The nanobody covered a surface formed mostly by β-strands of a DUF4926 domain-containing protein from Acidobacteriaceae, where aromatic and aliphatic side chains lay among acidic residues and neighbouring loops.

Target sequence: MTPAERADLPSLTEKIVHLETVQGDKLMAKLLFVFDEGETPDLFCVEVERGQEGTWIEKPEAGYSILLADVASVKVEPNQ

Starting nanobody sequence: EVQLVESGGRLVRTGGSLRLSCAASGRTSSIYLMGWFRQAPGKEREVVAAIASNNDFTWHADFVKGRFTISRDNAKNTVYLQMNSLKPEDTAVYYCAASTSRSVPWNELDYWGQGTQVTVSS

All structures and outcomes were computational predictions, with none confirmed by experiment. Residues are numbered sequentially along each chain, not by an antibody scheme. Each round mutated the binder and was compared with the baseline, the best design up to that point.

## Round 1

Proline was put in place of Asp56, a CDR2 residue that only grazed target Phe33. Predicted affinity was higher, and this became the baseline. Pro56 rested against target Phe33 and Phe35, although binder Trp59 lost contact with target Leu32. A nonpolar ring probably suited the aromatic patch better than a carboxylate.

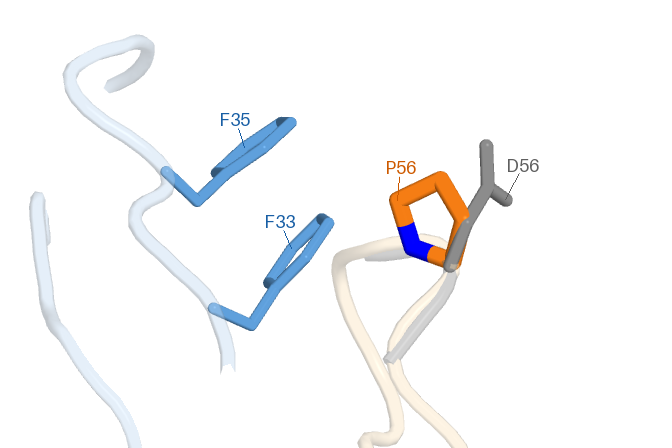
Proline (orange) in place of Asp56 (gray), with target Phe33 and Phe35 (blue). Only one of the repeated predictions is pictured each time, with dashes for its possible hydrogen bonds; some don't hold up in repeat predictions, and the text doesn't count them.

## Round 2

Phenylalanine was tried in place of CDR3 Trp106, which lay against target Gly63 and hydrogen-bonded to its backbone. The variant had lower predicted affinity. Phe106 kept the packing but lost the hydrogen bonding, plausibly because it lacked the indole NH and seated the loop differently.

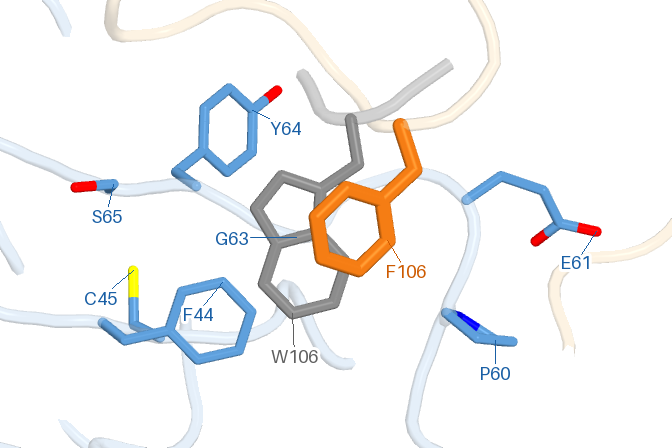
Phenylalanine in place of Trp106, with target Phe44, Gly63 and Tyr64.

## Round 3

This round combined leucine in place of Phe57, methionine in place of Trp59 and threonine in place of Arg102. On the target, Phe57 had contacted Leu32, Phe33 and Phe44, Trp59 had touched Pro60, and Arg102 had met Leu67 and salt-bridged Asp42. Predicted affinity was far lower. No reliable binding pose emerged, and no single mutation could be blamed.

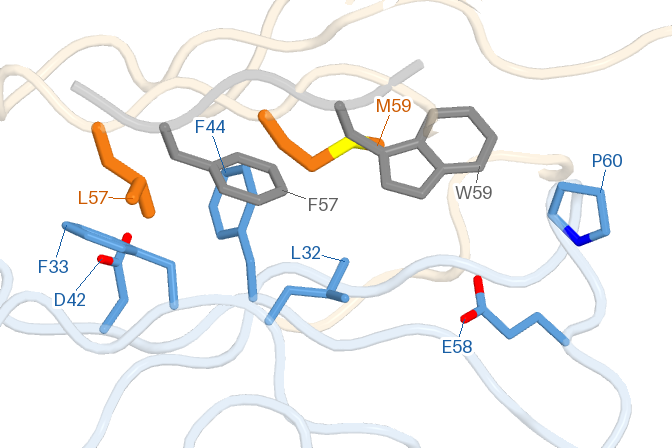
Leucine in place of Phe57 and methionine in place of Trp59, with target Leu32, Phe33, Phe44 and Pro60.

## Round 4

Serine went in place of CDR1 Tyr32, which leaned on target Ser65. Predicted affinity was essentially unchanged, and the baseline stayed. Ser32 made no persistent contact, suggesting that the ring contributed little at this stage.

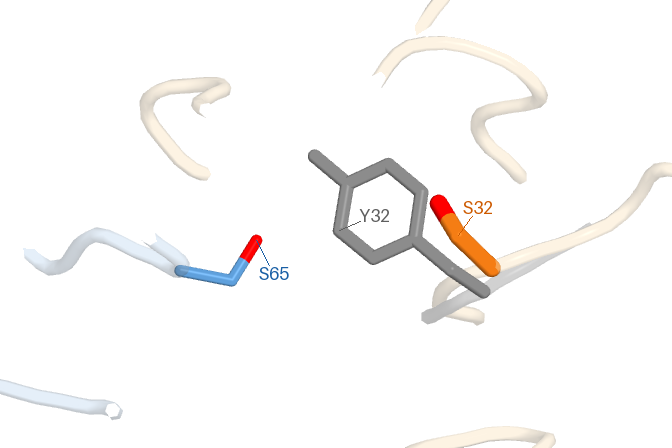
Serine in place of Tyr32, with target Ser65.

## Round 5

Tyrosine was placed next, in place of Arg102, the partner of target Asp42 and Leu67. With predicted affinity about the same, arginine was retained. Tyr102 still met Leu67, and binder Trp106 gained a hydrogen bond to target Ser65. The salt bridge appeared dispensable.

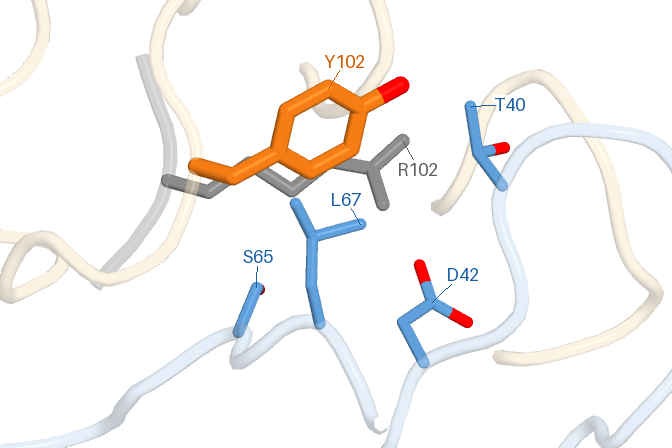
Tyrosine in place of Arg102, with target Asp42 and Leu67.

## Round 6

The mutations were histidine in place of Asn54, asparagine in place of Ser103 and arginine in place of Pro105. The original residues had, respectively, brushed target Phe35, paired backbones with target Ser65 and contacted target Tyr64. The combination gave higher predicted affinity and was carried forward.

His54 remained peripheral. Asn103 touched target Ile66 and hydrogen-bonded to Asp70 and the Leu67 backbone, while Arg105 kept the Tyr64 contact and added a salt bridge to target Glu47. Backbone pairing with Ser65 passed to binder Val104. The new polar contacts may explain the gain, which came despite binder Asp62 approaching the like-charged target Glu58.

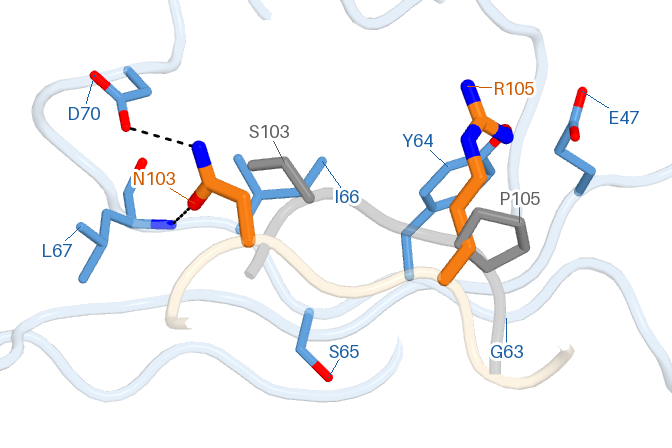
Asparagine in place of Ser103 and arginine in place of Pro105, with target Glu47, Tyr64, Leu67 and Asp70.

## Round 7

Leucine in place of Pro56 and arginine in place of Phe57, both on the target's aromatic patch, accompanied valine in place of Arg105, the partner of target Glu47 and Tyr64. Predicted affinity was far lower, and the binder could not be placed with confidence. Introducing charge into the hydrophobic patch was one possible cause.

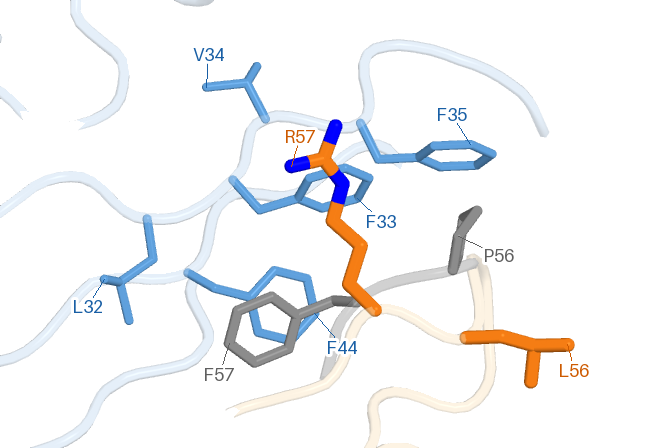
Arginine in place of Phe57 and leucine in place of Pro56, overlaid on the earlier pose, with target Phe33, Phe35 and Phe44.

## Round 8

This variant carried threonine in place of Asn103, methionine in place of Arg105 and tyrosine in place of Asn107. On the target, Asn103 had engaged Ile66, Leu67 and Asp70, Arg105 had met Glu47 and Tyr64, and Asn107 had skimmed Glu61. Predicted affinity came out lower. Thr103 preserved its predecessor's contacts, Met105 lay against target Ala62 and Tyr64, and Tyr107 against Glu61. Losing positive charge near these acidic residues may have outweighed the added packing.

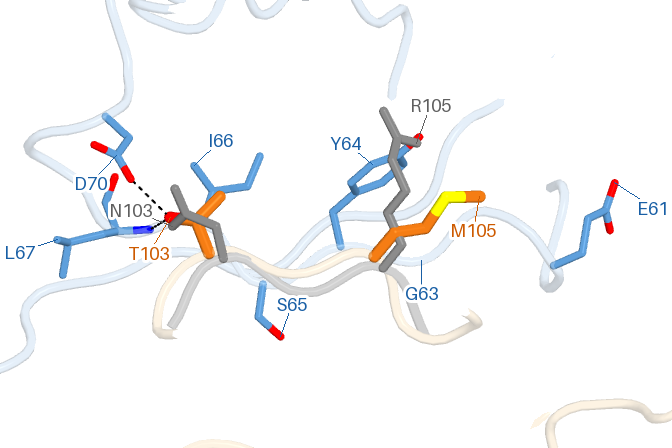
Threonine in place of Asn103 and methionine in place of Arg105, with target Tyr64, Ile66 and Asp70.

## Round 9

Arginine in place of Leu33 was combined with lysine in place of Val104 and glutamine in place of Arg105. Leu33 had grazed target Phe44 and Ser65, Val104 had paired with the Ser65 backbone, and Arg105 had engaged target Glu47 and Tyr64. The result was far lower predicted affinity. Lys104 made only glancing contacts as backbone pairing shifted to binder Asn103, and Gln105 hydrogen-bonded to Tyr64 without the salt bridge. Binder Trp106 also left Tyr64, suggesting a poorly seated CDR3.

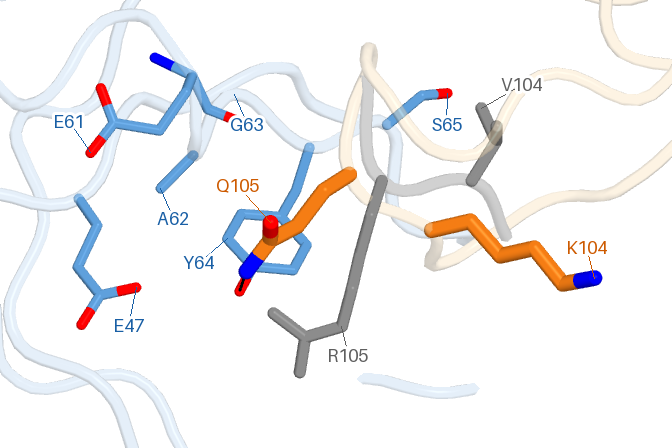
Glutamine in place of Arg105 and lysine in place of Val104, with target Glu47, Tyr64 and Ser65.

## Round 10

Valine went in place of Arg102, which now touched only target Leu67, and serine in place of Asn107, which skimmed target Glu61. Predicted affinity was higher, and both entered the baseline. Val102 kept the Leu67 contact, while Ser107 settled against Glu61 and hydrogen-bonded to its backbone. Binder Arg105 exchanged its salt bridge for a bond to that same backbone, and binder Tyr32 and Val104 gained hydrogen bonds to target Ser65. The smaller side chains may together have let the loop fit more closely.

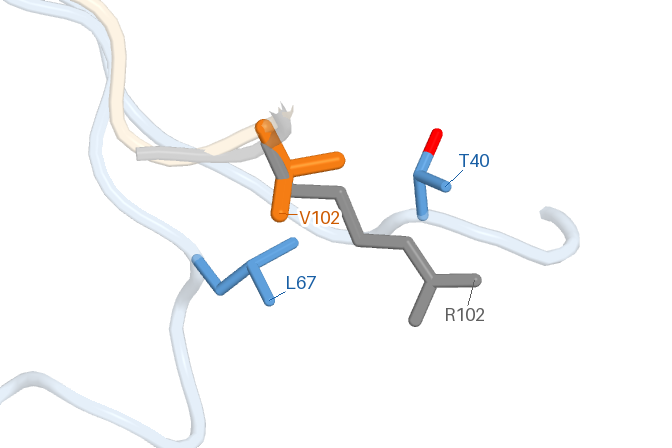
Valine in place of Arg102, with target Thr40 and Leu67.

## Round 11

Glycine in place of Asn55, tyrosine in place of Phe57 and lysine in place of Arg105 were introduced together. Asn55 and Phe57 had covered the aromatic patch, with Asn55 also hydrogen-bonding to target Asp42, while Arg105 had engaged target Glu61 and Tyr64. Predicted affinity was far lower. Gly55 had no lasting contact, Tyr57 traded target Leu32 and Phe44 for Phe35, and Lys105 kept only Tyr64. Binder Pro56 also lost its packing, pointing to a disturbed CDR2.

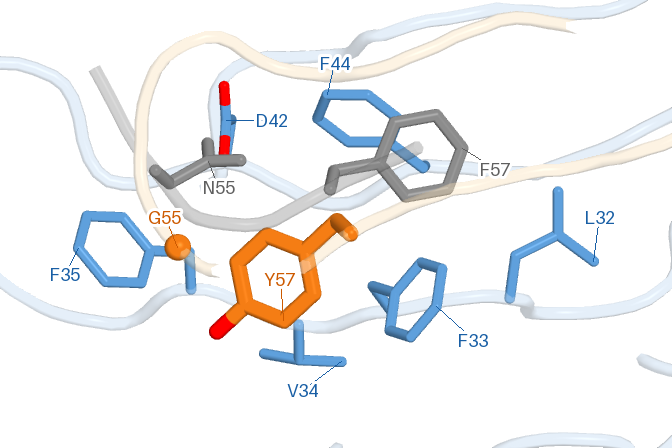
Tyrosine in place of Phe57 and glycine in place of Asn55, with target Phe33, Phe35, Asp42 and Phe44.

## Round 12

Tyrosine was tested in place of His54, which lightly touched target Phe35 and Thr40. Lower predicted affinity followed. Tyr54 was equally peripheral, and although hydrogen bonds rearranged elsewhere, the contacts offered no clear explanation.

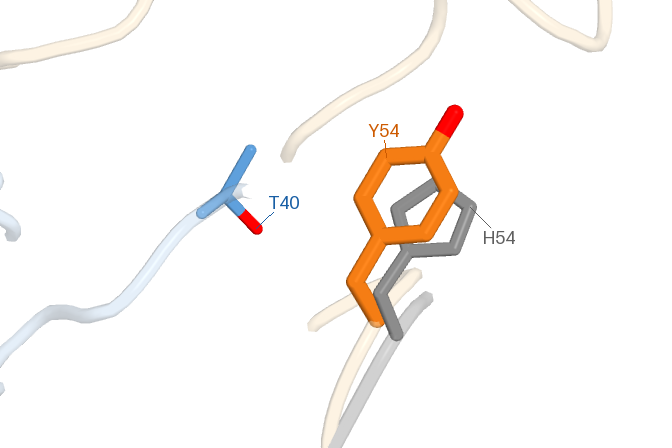
Tyrosine in place of His54, with target Thr40.

## Round 13

Aspartate returned in place of Pro56, which rested on target Phe33 and Phe35. Predicted affinity was lower. Asp56 merely grazed Phe33, agreeing with round 1 and supporting a preference for proline's nonpolar ring here.

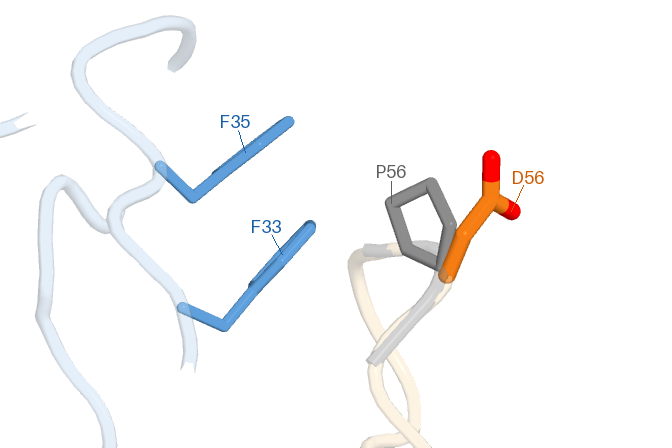
Aspartate in place of Pro56, with target Phe33 and Phe35.

## Round 14

Glycine in place of Asn55, which engaged the aromatic patch and target Asp42, was paired with isoleucine in place of Arg105, which engaged target Glu61 and Tyr64. The pair had far lower predicted affinity. Gly55 only brushed target Phe35, and Ile105 kept Tyr64 without the Glu61 bond. Binder His54 picked up contacts with Phe35 and Asp42, apparently too little to compensate.

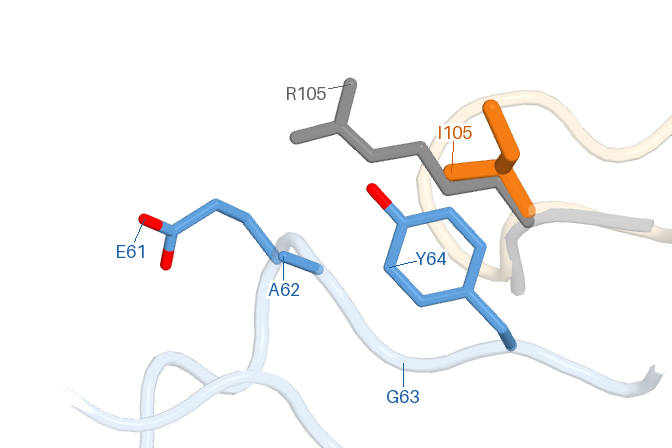
Isoleucine in place of Arg105, with target Glu61 and Tyr64.

## Round 15

The binder received methionine in place of Ala52, leucine in place of Phe57 and proline in place of Val104. On the target, these positions had contacted Phe44, the aromatic patch and the Ser65 backbone, respectively. Predicted affinity was far lower, with no dependable pose. Proline lacks a backbone NH and may have hindered strand pairing, though the CDR2 mutations could equally have been responsible.

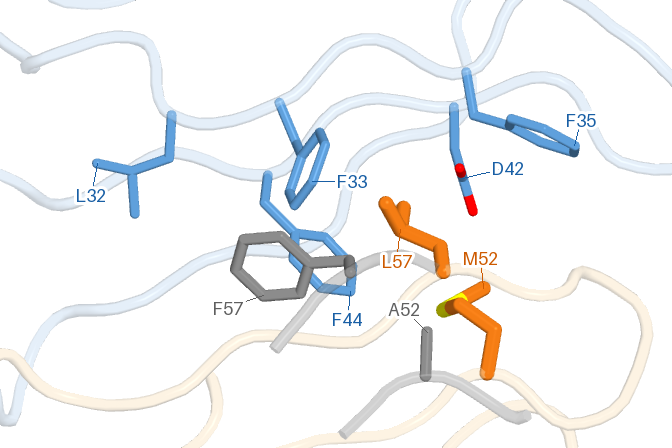
Leucine in place of Phe57 and methionine in place of Ala52, with target Leu32, Phe33 and Phe44.

## Round 16

Methionine in place of Ala52 was combined with aspartate in place of Phe57. Both original residues had touched target Phe44, and Phe57 also target Leu32 and Phe33. Predicted affinity proved far lower. The binder shifted, with Met52 on Phe44, Asp57 against target Phe33 and Phe35, and framework Arg45 salt-bridging target Glu61. Added bulk, charge on a nonpolar surface, or both probably displaced it.

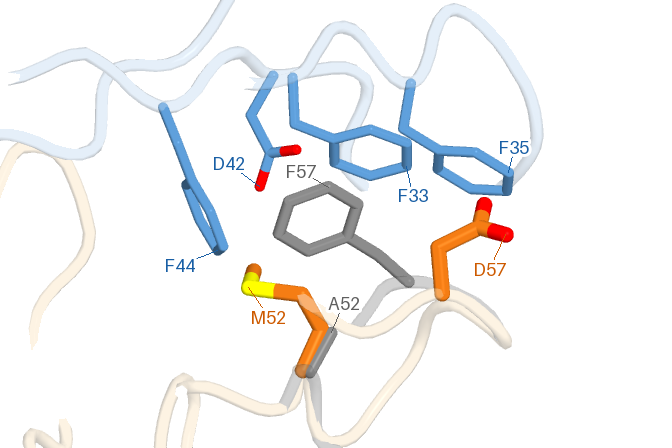
Aspartate in place of Phe57 and methionine in place of Ala52, with the old binder overlaid on the new pose beside target Phe33, Phe35 and Phe44.

## Round 17

Leucine was put in place of both Phe57, on the aromatic patch, and Val104, paired with target Ser65. This gave far lower predicted affinity and left the pose unresolved. Since both positions stayed hydrophobic, shape probably mattered at one or both.

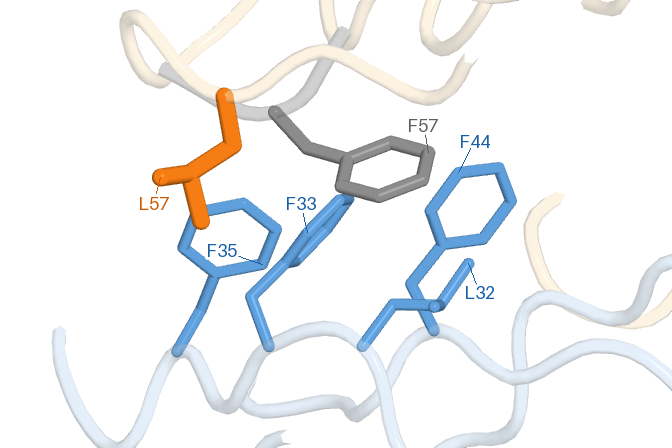
Leucine in place of Phe57, with target Leu32, Phe33 and Phe44.

## Round 18

Glycine in place of Tyr32 accompanied serine in place of Asn103 and valine in place of Arg105. On the target, Tyr32 had hydrogen-bonded to Asp42 and Ser65, Asn103 to Leu67 and Asp70, and Arg105 to Glu61 while touching Tyr64. Predicted affinity was far lower. Ser103 preserved its bonds, but Gly32 lost steady contact and Val105 kept only Tyr64. Either loss could have contributed, as Tyr32 had acquired hydrogen bonds since round 4.

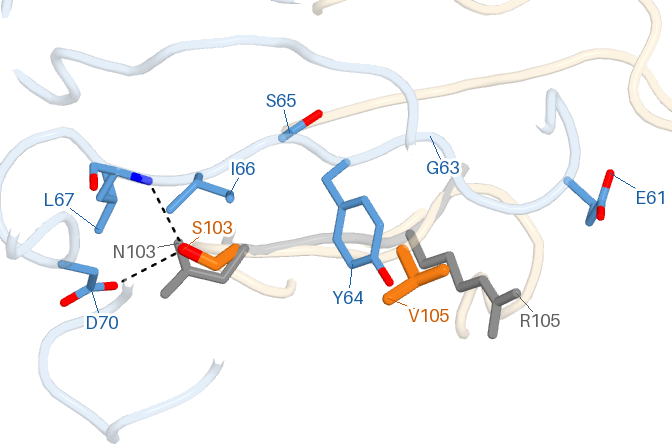
Serine in place of Asn103 and valine in place of Arg105, with target Glu61, Tyr64, Leu67 and Asp70.

## Final design

The round 10 baseline was the best overall, with far higher predicted affinity than the starting nanobody. It carried His54, Pro56, Val102, Asn103, Arg105 and Ser107.

Final sequence: EVQLVESGGRLVRTGGSLRLSCAASGRTSSIYLMGWFRQAPGKEREVVAAIASHNPFTWHADFVKGRFTISRDNAKNTVYLQMNSLKPEDTAVYYCAASTSVNVRWSELDYWGQGTQVTVSS

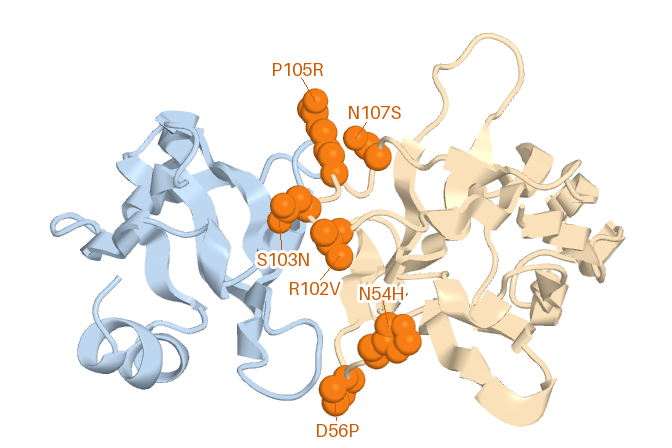
The final complex, with the target pale blue, the binder pale orange and side chains differing from the start as orange spheres.

In CDR2, the predictions favored a close fit over target Leu32, Phe33, Phe35 and Phe44, supplied by a small Ala52, a hydrogen-bonding Asn55 and the nonpolar rings of Pro56 and Phe57. Of these, only Pro56 was tested alone, but every variant lacking Asn55 or Phe57 had far lower predicted affinity.

In CDR3, they favored hydrogen bonding along the target backbone from Glu61 to Leu67. This involved a small polar residue at binder position 103, valine at 104, arginine at 105, tryptophan at 106 and serine at 107, with only tryptophan supported by a single mutation. Position 102 contacted target Leu67 without needing a charge.

The predictions argued against aspartate at binder position 56, tyrosine at 54 and phenylalanine at 106. Combined mutations also cautioned, less directly, against bulk at 52, glycine at 55, and replacing Phe57, Val104 or Arg105, even with chemically similar residues.